Let's begin with a tryptophan. It sits in a helix near the end of our target, a winged helix-turn-helix domain-containing protein from Cyanophyceae, and offers a binder a broad aromatic face.

Here is the target: MAGVYKIEISESEAKLKELLRKEKTGSGKERIQVLYLLKTKKAKTVTEAAEMLGRNRVTVQDWLGKYRQGGLEKLLSKKVSTGRPRKVPQWAEKALEKR

And here is our starting minibinder, 87 residues long: SREMREVNRLVDAAQDELVDGFDEAPEPHAFIVRVLRRLFARIRALGLITDEMFRYLVRYAEEDDEDLYDFMFRLLRAQAAEAIRRR

In silico complex, binder last:
Amino acid sequence: MAGVYKIEISESEAKLKELLRKEKTGSGKERIQVLYLLKTKKAKTVTEAAEMLGRNRVTVQDWLGKYRQGGLEKLLSKKVSTGRPRKVPQWAEKALEKR
Amino acid sequence: SREMREVNRLVDAAQDELVDGFDEAPEPHAFIVRVLRRLFARIRALGLITDEMFRYLVRYAEEDDEDLYDFMFRLLRAQAAEAIRRR
Repeated sequence: MAGVYKIEISESEAKLKELLRKEKTGSGKERIQVLYLLKTKKAKTVTEAAEMLGRNRVTVQDWLGKYRQGGLEKLLSKKVSTGRPRKVPQWAEKALEKR
Repeated sequence: SREMREVNRLVDAAQDELVDGFDEAPEPHAFIVRVLRRLFARIRALGLITDEMFRYLVRYAEEDDEDLYDFMFRLLRAQAAEAIRRR
């Protein structure tokens, strides 16, 4: 069953709320938000959390893998990314345009 | 369309495989590239991406970029839809 994921989140709900307020980047906020949704059981699966954030479930699963490996430090350790390659071919730009 | 439903099924299956296998793969990056390459090959077999597009997508998947999935799957679905529309 895709999206069912068991993870132990050591931070309290209150701590996660504090981290959400303090986090300055959108990406960082989203990663902490996933933990919050799972901690409070507002989302029960990876797929559900991803849907609530408008993110691909593979992306959220990758974040949770990082959290399992090294906690918040690993999860929030940043690679600079825009979510697309630096140069996008013309065919790709055309396919992504809305008309 | 029937073709687009098949594309969506293939993409969903690849995403499920990635989600289910991330924590168990001994070489996570190689696992990811293998699954995505198989997906792209299947879409190419349907005639919905060219060899050039296939090579671009494979190279993109080989980048170690944690945000690649949102862009890559969106692009793949969009290109497949465009190819179907042009038929």

Binder helices 3 and 4 meet that tryptophan, Trp91, while helix 1 lies along the target's Arg57 and Val58. Each round mutates the best binder so far, which we call the template. All the structures and binding outcomes are computed, not measured.

## Round 1: Gln79Leu

For the binder carrying Gln79Leu, predicted association is on par with the template. In helix 4, glutamine already rests against target Trp91. Leucine adds target Ala95, but binder Leu75 loses Trp91, so the shifts may cancel. We keep glutamine.

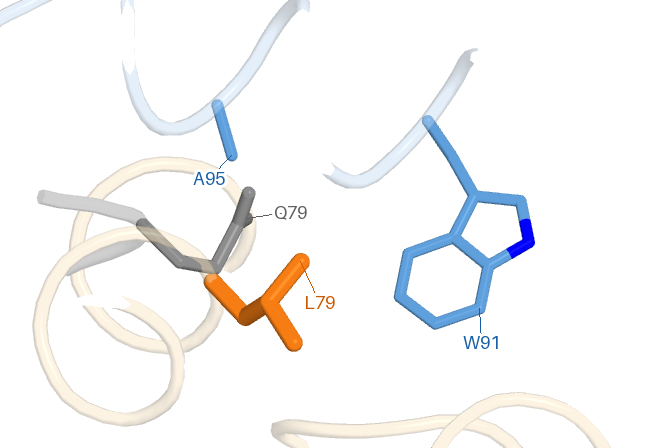
Gln79Leu beside Trp91 and Ala95, with the old side chain gray, the new one orange and target residues blue. Throughout, dashed lines are the polar contacts of just the one model drawn; the discussion ignores those that don't recur across predictions.

## Round 2: Glu66Ser

As for Glu66Ser, the binder is predicted to bind better, and becomes the template. This helix 4 position trades salt bridges with target Arg31 and Lys66 for hydrogen bonds to target Asp62 and, through backbone, Thr59. A small hydroxyl probably suits the acidic Asp62 better than another carboxylate, and binder Asp67 takes over the Arg31 bridge.

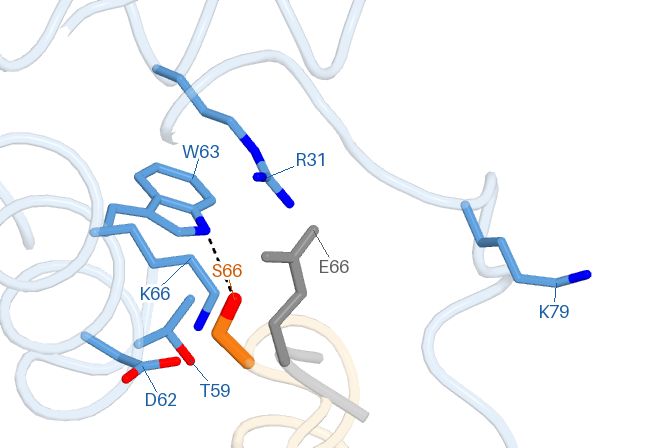
Glu66Ser among target Arg31, Thr59, Asp62 and Lys66.

## Round 3: Val19Trp

Bottom line on Val19Trp: far poorer predicted binding. Valine in helix 1 nestles against target Arg57. With tryptophan, the binder cannot be placed reliably, perhaps because the ring is too bulky.

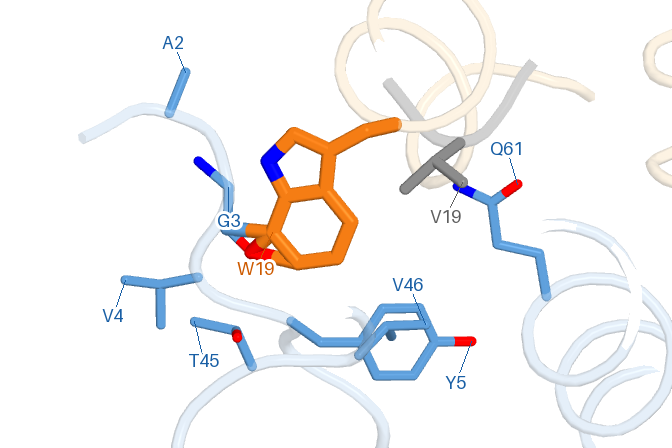
Val19Trp near target Tyr5, Val46 and Gln61.

## Round 4: Asp16Ser

With Asp16Ser, modelled association is disfavored relative to the template. Aspartate in helix 1 forms a salt bridge with target Arg57, which serine only grazes. Binder Asp12 picks up a bridge to that arginine, apparently without making up the loss.

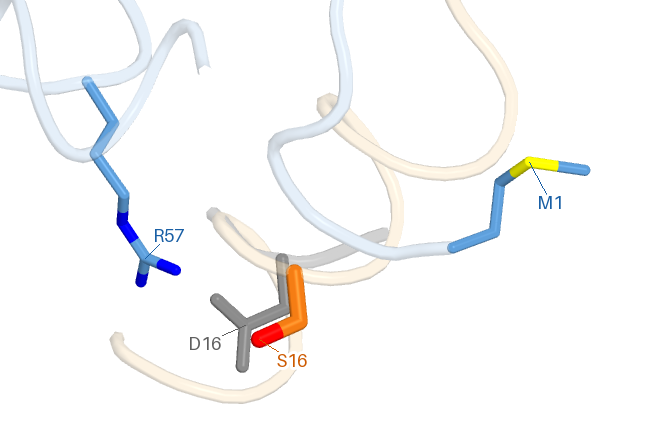
Asp16Ser with target Met1 and Arg57.

## Round 5: Asp70Trp

As for Asp70Trp, the binder is expected to bind far worse. From helix 4, aspartate pairs with target Arg55 and hydrogen-bonds to target Thr59 and the Asn56 backbone. The variant has no dependable pose; a large, uncharged ring presumably cannot serve this polar cluster.

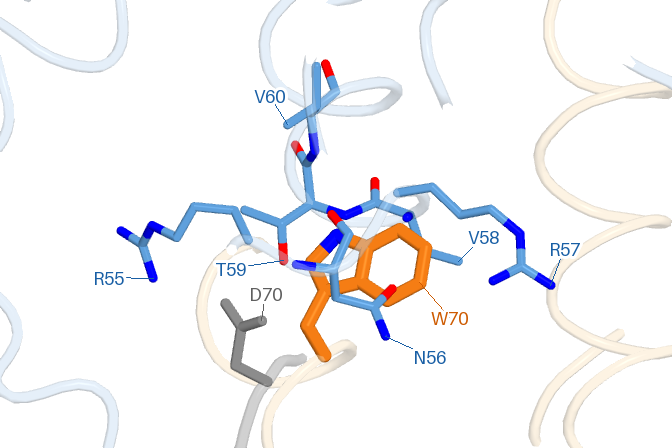
Asp70Trp laid onto the earlier design's pose, near target Arg55, Asn56 and Thr59.

## Round 6: Asp12Tyr

Bottom line on Asp12Tyr: poorer computed binding. The backbone hydrogen bond to target Arg57 survives, but Gln15, a turn along binder helix 1, loses its hold on that arginine. Replacing an acid with a ring may unsettle the neighborhood.

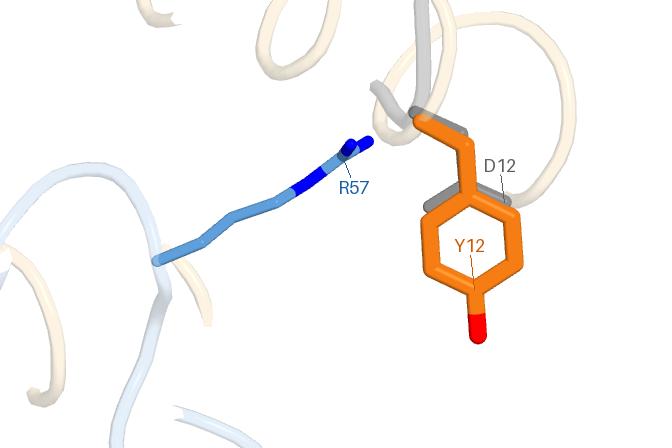
Asp12Tyr beside target Arg57.

## Round 7: Met53Tyr + Asp65Asn

For Met53Tyr + Asp65Asn, predicted association is strongly disfavored. In the template, the helix 3 methionine leans on target Trp91, and the loop aspartate hydrogen-bonds to target Ser81. No trustworthy arrangement emerges for the variant, and we cannot blame either mutation alone.

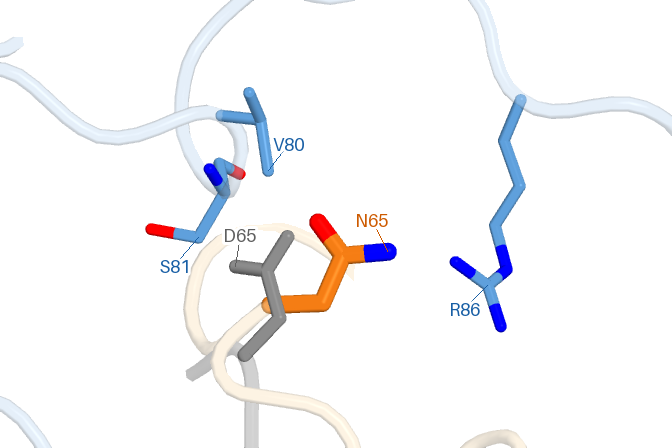
Asp65Asn near target Val80, Ser81 and Arg86.

## Round 8: Asp16Gln

As for Asp16Gln, the binder ends up with worse predicted binding. Glutamine gives up the bridge to target Arg57 and finds no lasting partner. A short and a long neutral side chain both fall behind here, which suggests that the charge matters.

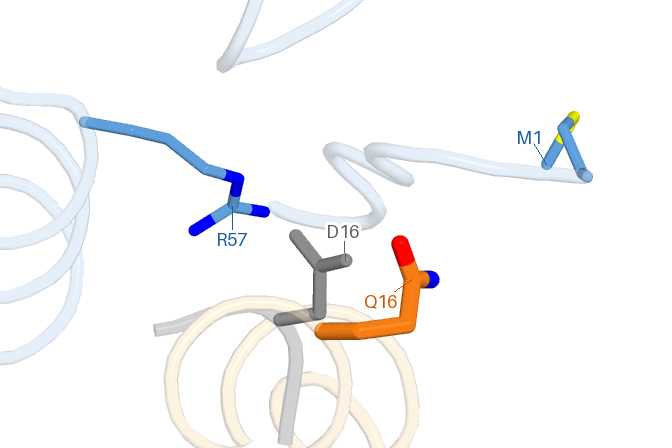
Asp16Gln with target Met1 and Arg57.

## Round 9: Phe22Gln + Tyr69Asn

Bottom line on Phe22Gln + Tyr69Asn: predicted binding is about unchanged. In helix 1, glutamine keeps target Gln61 but lets go of Asp62 and Gly65. In helix 4, asparagine only skims target Val58 and Asp62, where tyrosine sits snugly. New hydrogen bonds from binder Asp23 to target Tyr5 and Gln61 may compensate. The template stays.

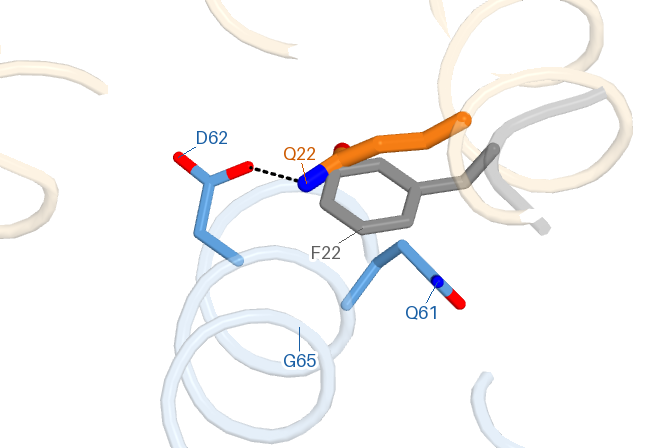
Phe22Gln facing target Gln61, Asp62 and Gly65.

## Round 10: Leu18Ile

For the binder carrying Leu18Ile, computed association is strongly favored over the template, and we carry it forward. Either side chain reaches from helix 1 to target Val58, so the contacts don't explain the gain. Isoleucine branches nearer the backbone and may simply fit better.

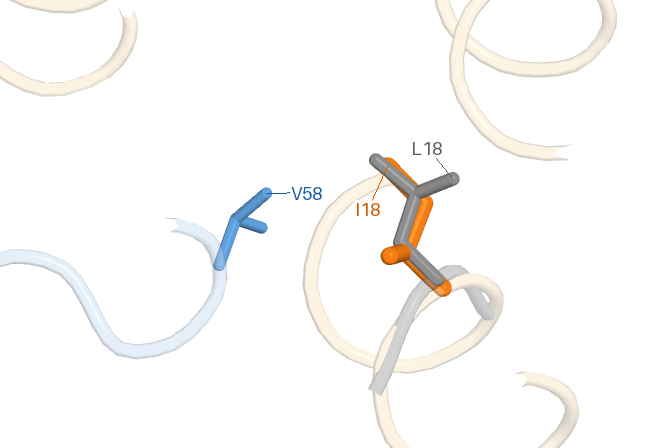
Leu18Ile against target Val58.

## Round 11: Tyr60Met

As for Tyr60Met, we get better predicted binding and a new template. This helix 3 position shifts from target Arg86 to Pro85, which binder Leu68 now also touches. Flexible, nonpolar methionine plausibly molds itself to the proline ring.

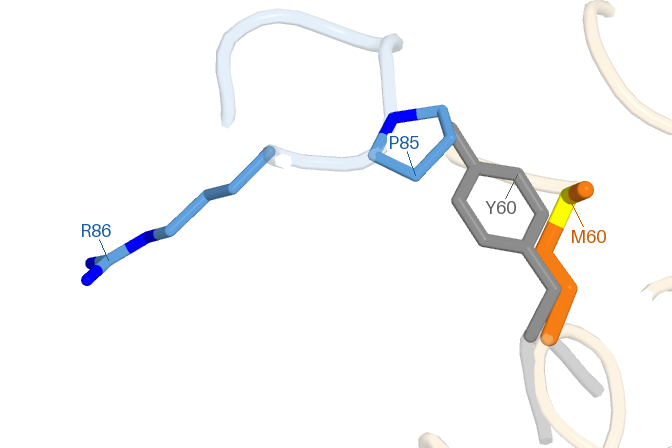
Tyr60Met beside target Pro85 and Arg86.

## Round 12: Asp23Asn + Asp64Glu

Bottom line on Asp23Asn + Asp64Glu: poorer modelled binding. In helix 1, asparagine exchanges a salt bridge with target Arg68 for contact with target Lys6. In the loop, glutamate loses the bridge to target Lys66. Binder Asp70 also sheds hydrogen bonds, and either mutation could be responsible.

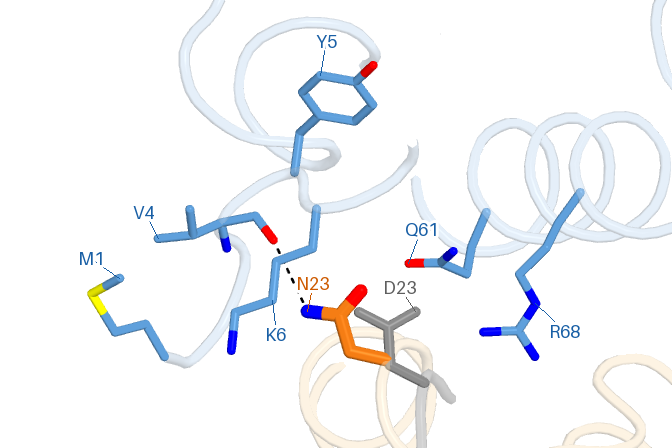
Asp23Asn near target Tyr5, Lys6 and Arg68.

## Round 13: Ser66Asn

With Ser66Asn, predicted association is disfavored relative to the template. Asparagine loses serine's hydrogen bond to target Asp62 and merely brushes target Arg31 and Ser81. Being polar seems insufficient; the position appears to prefer a hydroxyl close to the backbone.

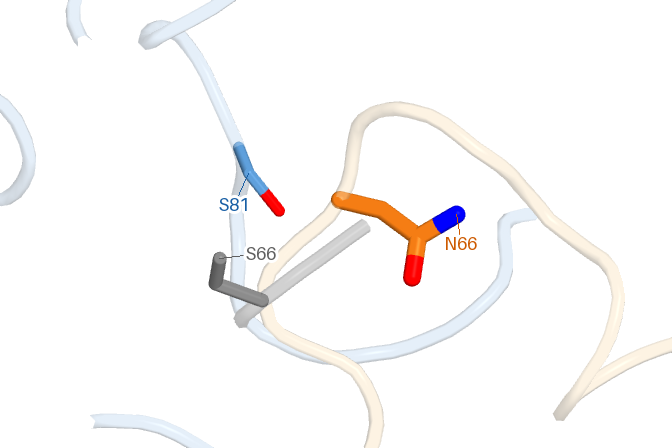
Ser66Asn near target Ser81, with the old binder laid onto the new pose.

## Round 14: Tyr69Ala

As for Tyr69Ala, the binder is predicted to bind far worse. Alanine keeps target Val58 but loses Asp62, and binder Met60 and Leu68 come away from target Pro85. Alanine may be too small. Yet asparagine is tolerated in round 9, with a partner mutation and an earlier template, so we cannot call the ring essential.

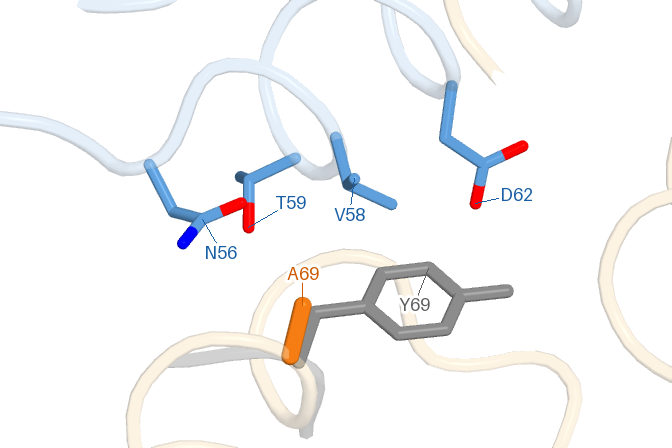
Tyr69Ala among target Val58, Thr59 and Asp62.

## Round 15: Arg85Leu

Bottom line on Arg85Leu: computed binding is essentially unaffected. Near the end of helix 4, arginine hardly reaches target Arg99, and leucine makes no stable contact, so probably little is at stake. We keep arginine.

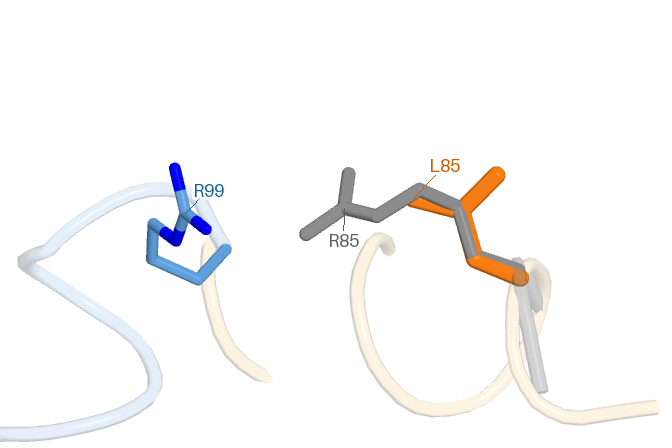
Arg85Leu near target Arg99.

## Round 16: Phe71Ile + Leu75Ala

For Phe71Ile + Leu75Ala, predicted association is on par with the template, which we retain. In helix 4, phenylalanine covers target Arg84, Pro85, Val88 and Leu96, and leucine meets target Trp91, Ala92 and Leu96. Their smaller replacements make only glancing contact. Gains elsewhere, including binder Leu57 against Trp91, may offset that.

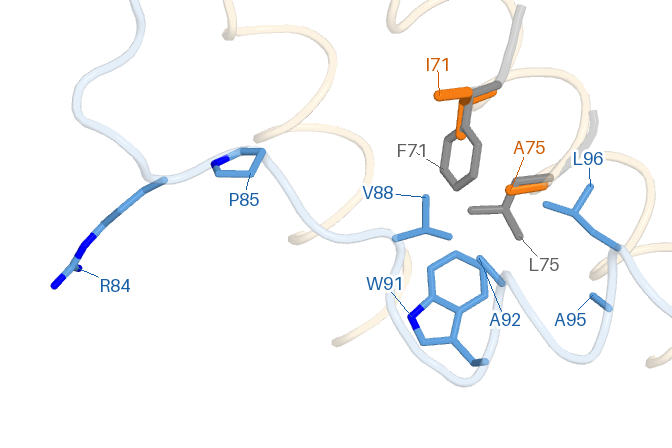
Phe71Ile + Leu75Ala along target Pro85, Val88, Trp91 and Leu96.

## Round 17: Phe22Tyr + Ser66Thr

As for Phe22Tyr + Ser66Thr, the binder is expected to bind better, and we keep both. Tyrosine preserves the ring's contacts and adds a hydrogen bond to target Asp62. Threonine retains serine's bond to Asp62 and also presses against target Thr59 and Trp63, plausibly through its extra methyl group. We cannot divide the credit.

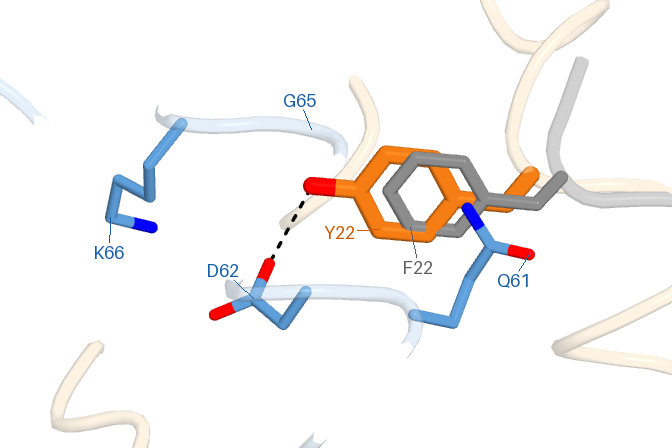
Phe22Tyr facing target Gln61, Asp62, Gly65 and Lys66.

## What this target wants

Our best design overall carries Leu18Ile + Phe22Tyr + Tyr60Met + Glu66Thr, and is predicted to bind far better than the start.

Here is its sequence: SREMREVNRLVDAAQDEIVDGYDEAPEPHAFIVRVLRRLFARIRALGLITDEMFRYLVRMAEEDDTDLYDFMFRLLRAQAAEAIRRR

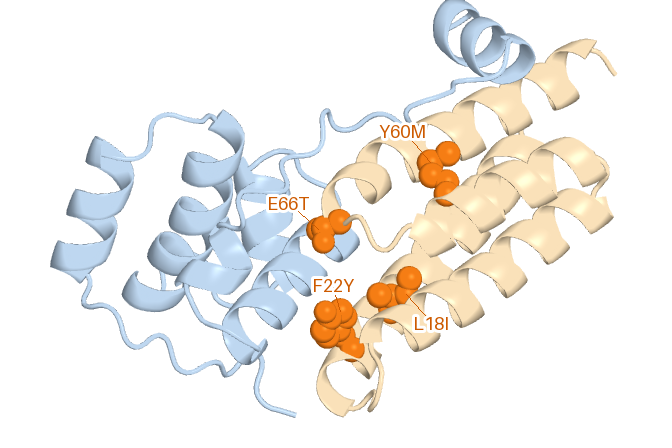
The final complex, with the target pale blue, the binder pale orange and side chains that differ from the start as orange spheres.

So what do the predictions favor? First, acids facing the target's arginines: binder Asp16 at Arg57 and binder Asp70 at Arg55. They also favor keeping binder Asp12 and, less certainly, Asp23. Next, they favor compact hydrophobic side chains in helix 1, with Ile18 on target Val58 and binder Val19 beside it. Around target Asp62, they prefer a small hydroxyl at binder position 66, with tyrosines at 22 and 69 in the best design. On target Pro85, they prefer methionine at binder position 60. The nonpolar contacts near our tryptophan remain, although the binder tolerates smaller side chains at 71 and 75 together.

As for what to avoid in the binder, the predictions disfavor bulky rings at 12, 19 and 70, neutral replacements at 16, glutamate or asparagine at 66, and alanine at 69.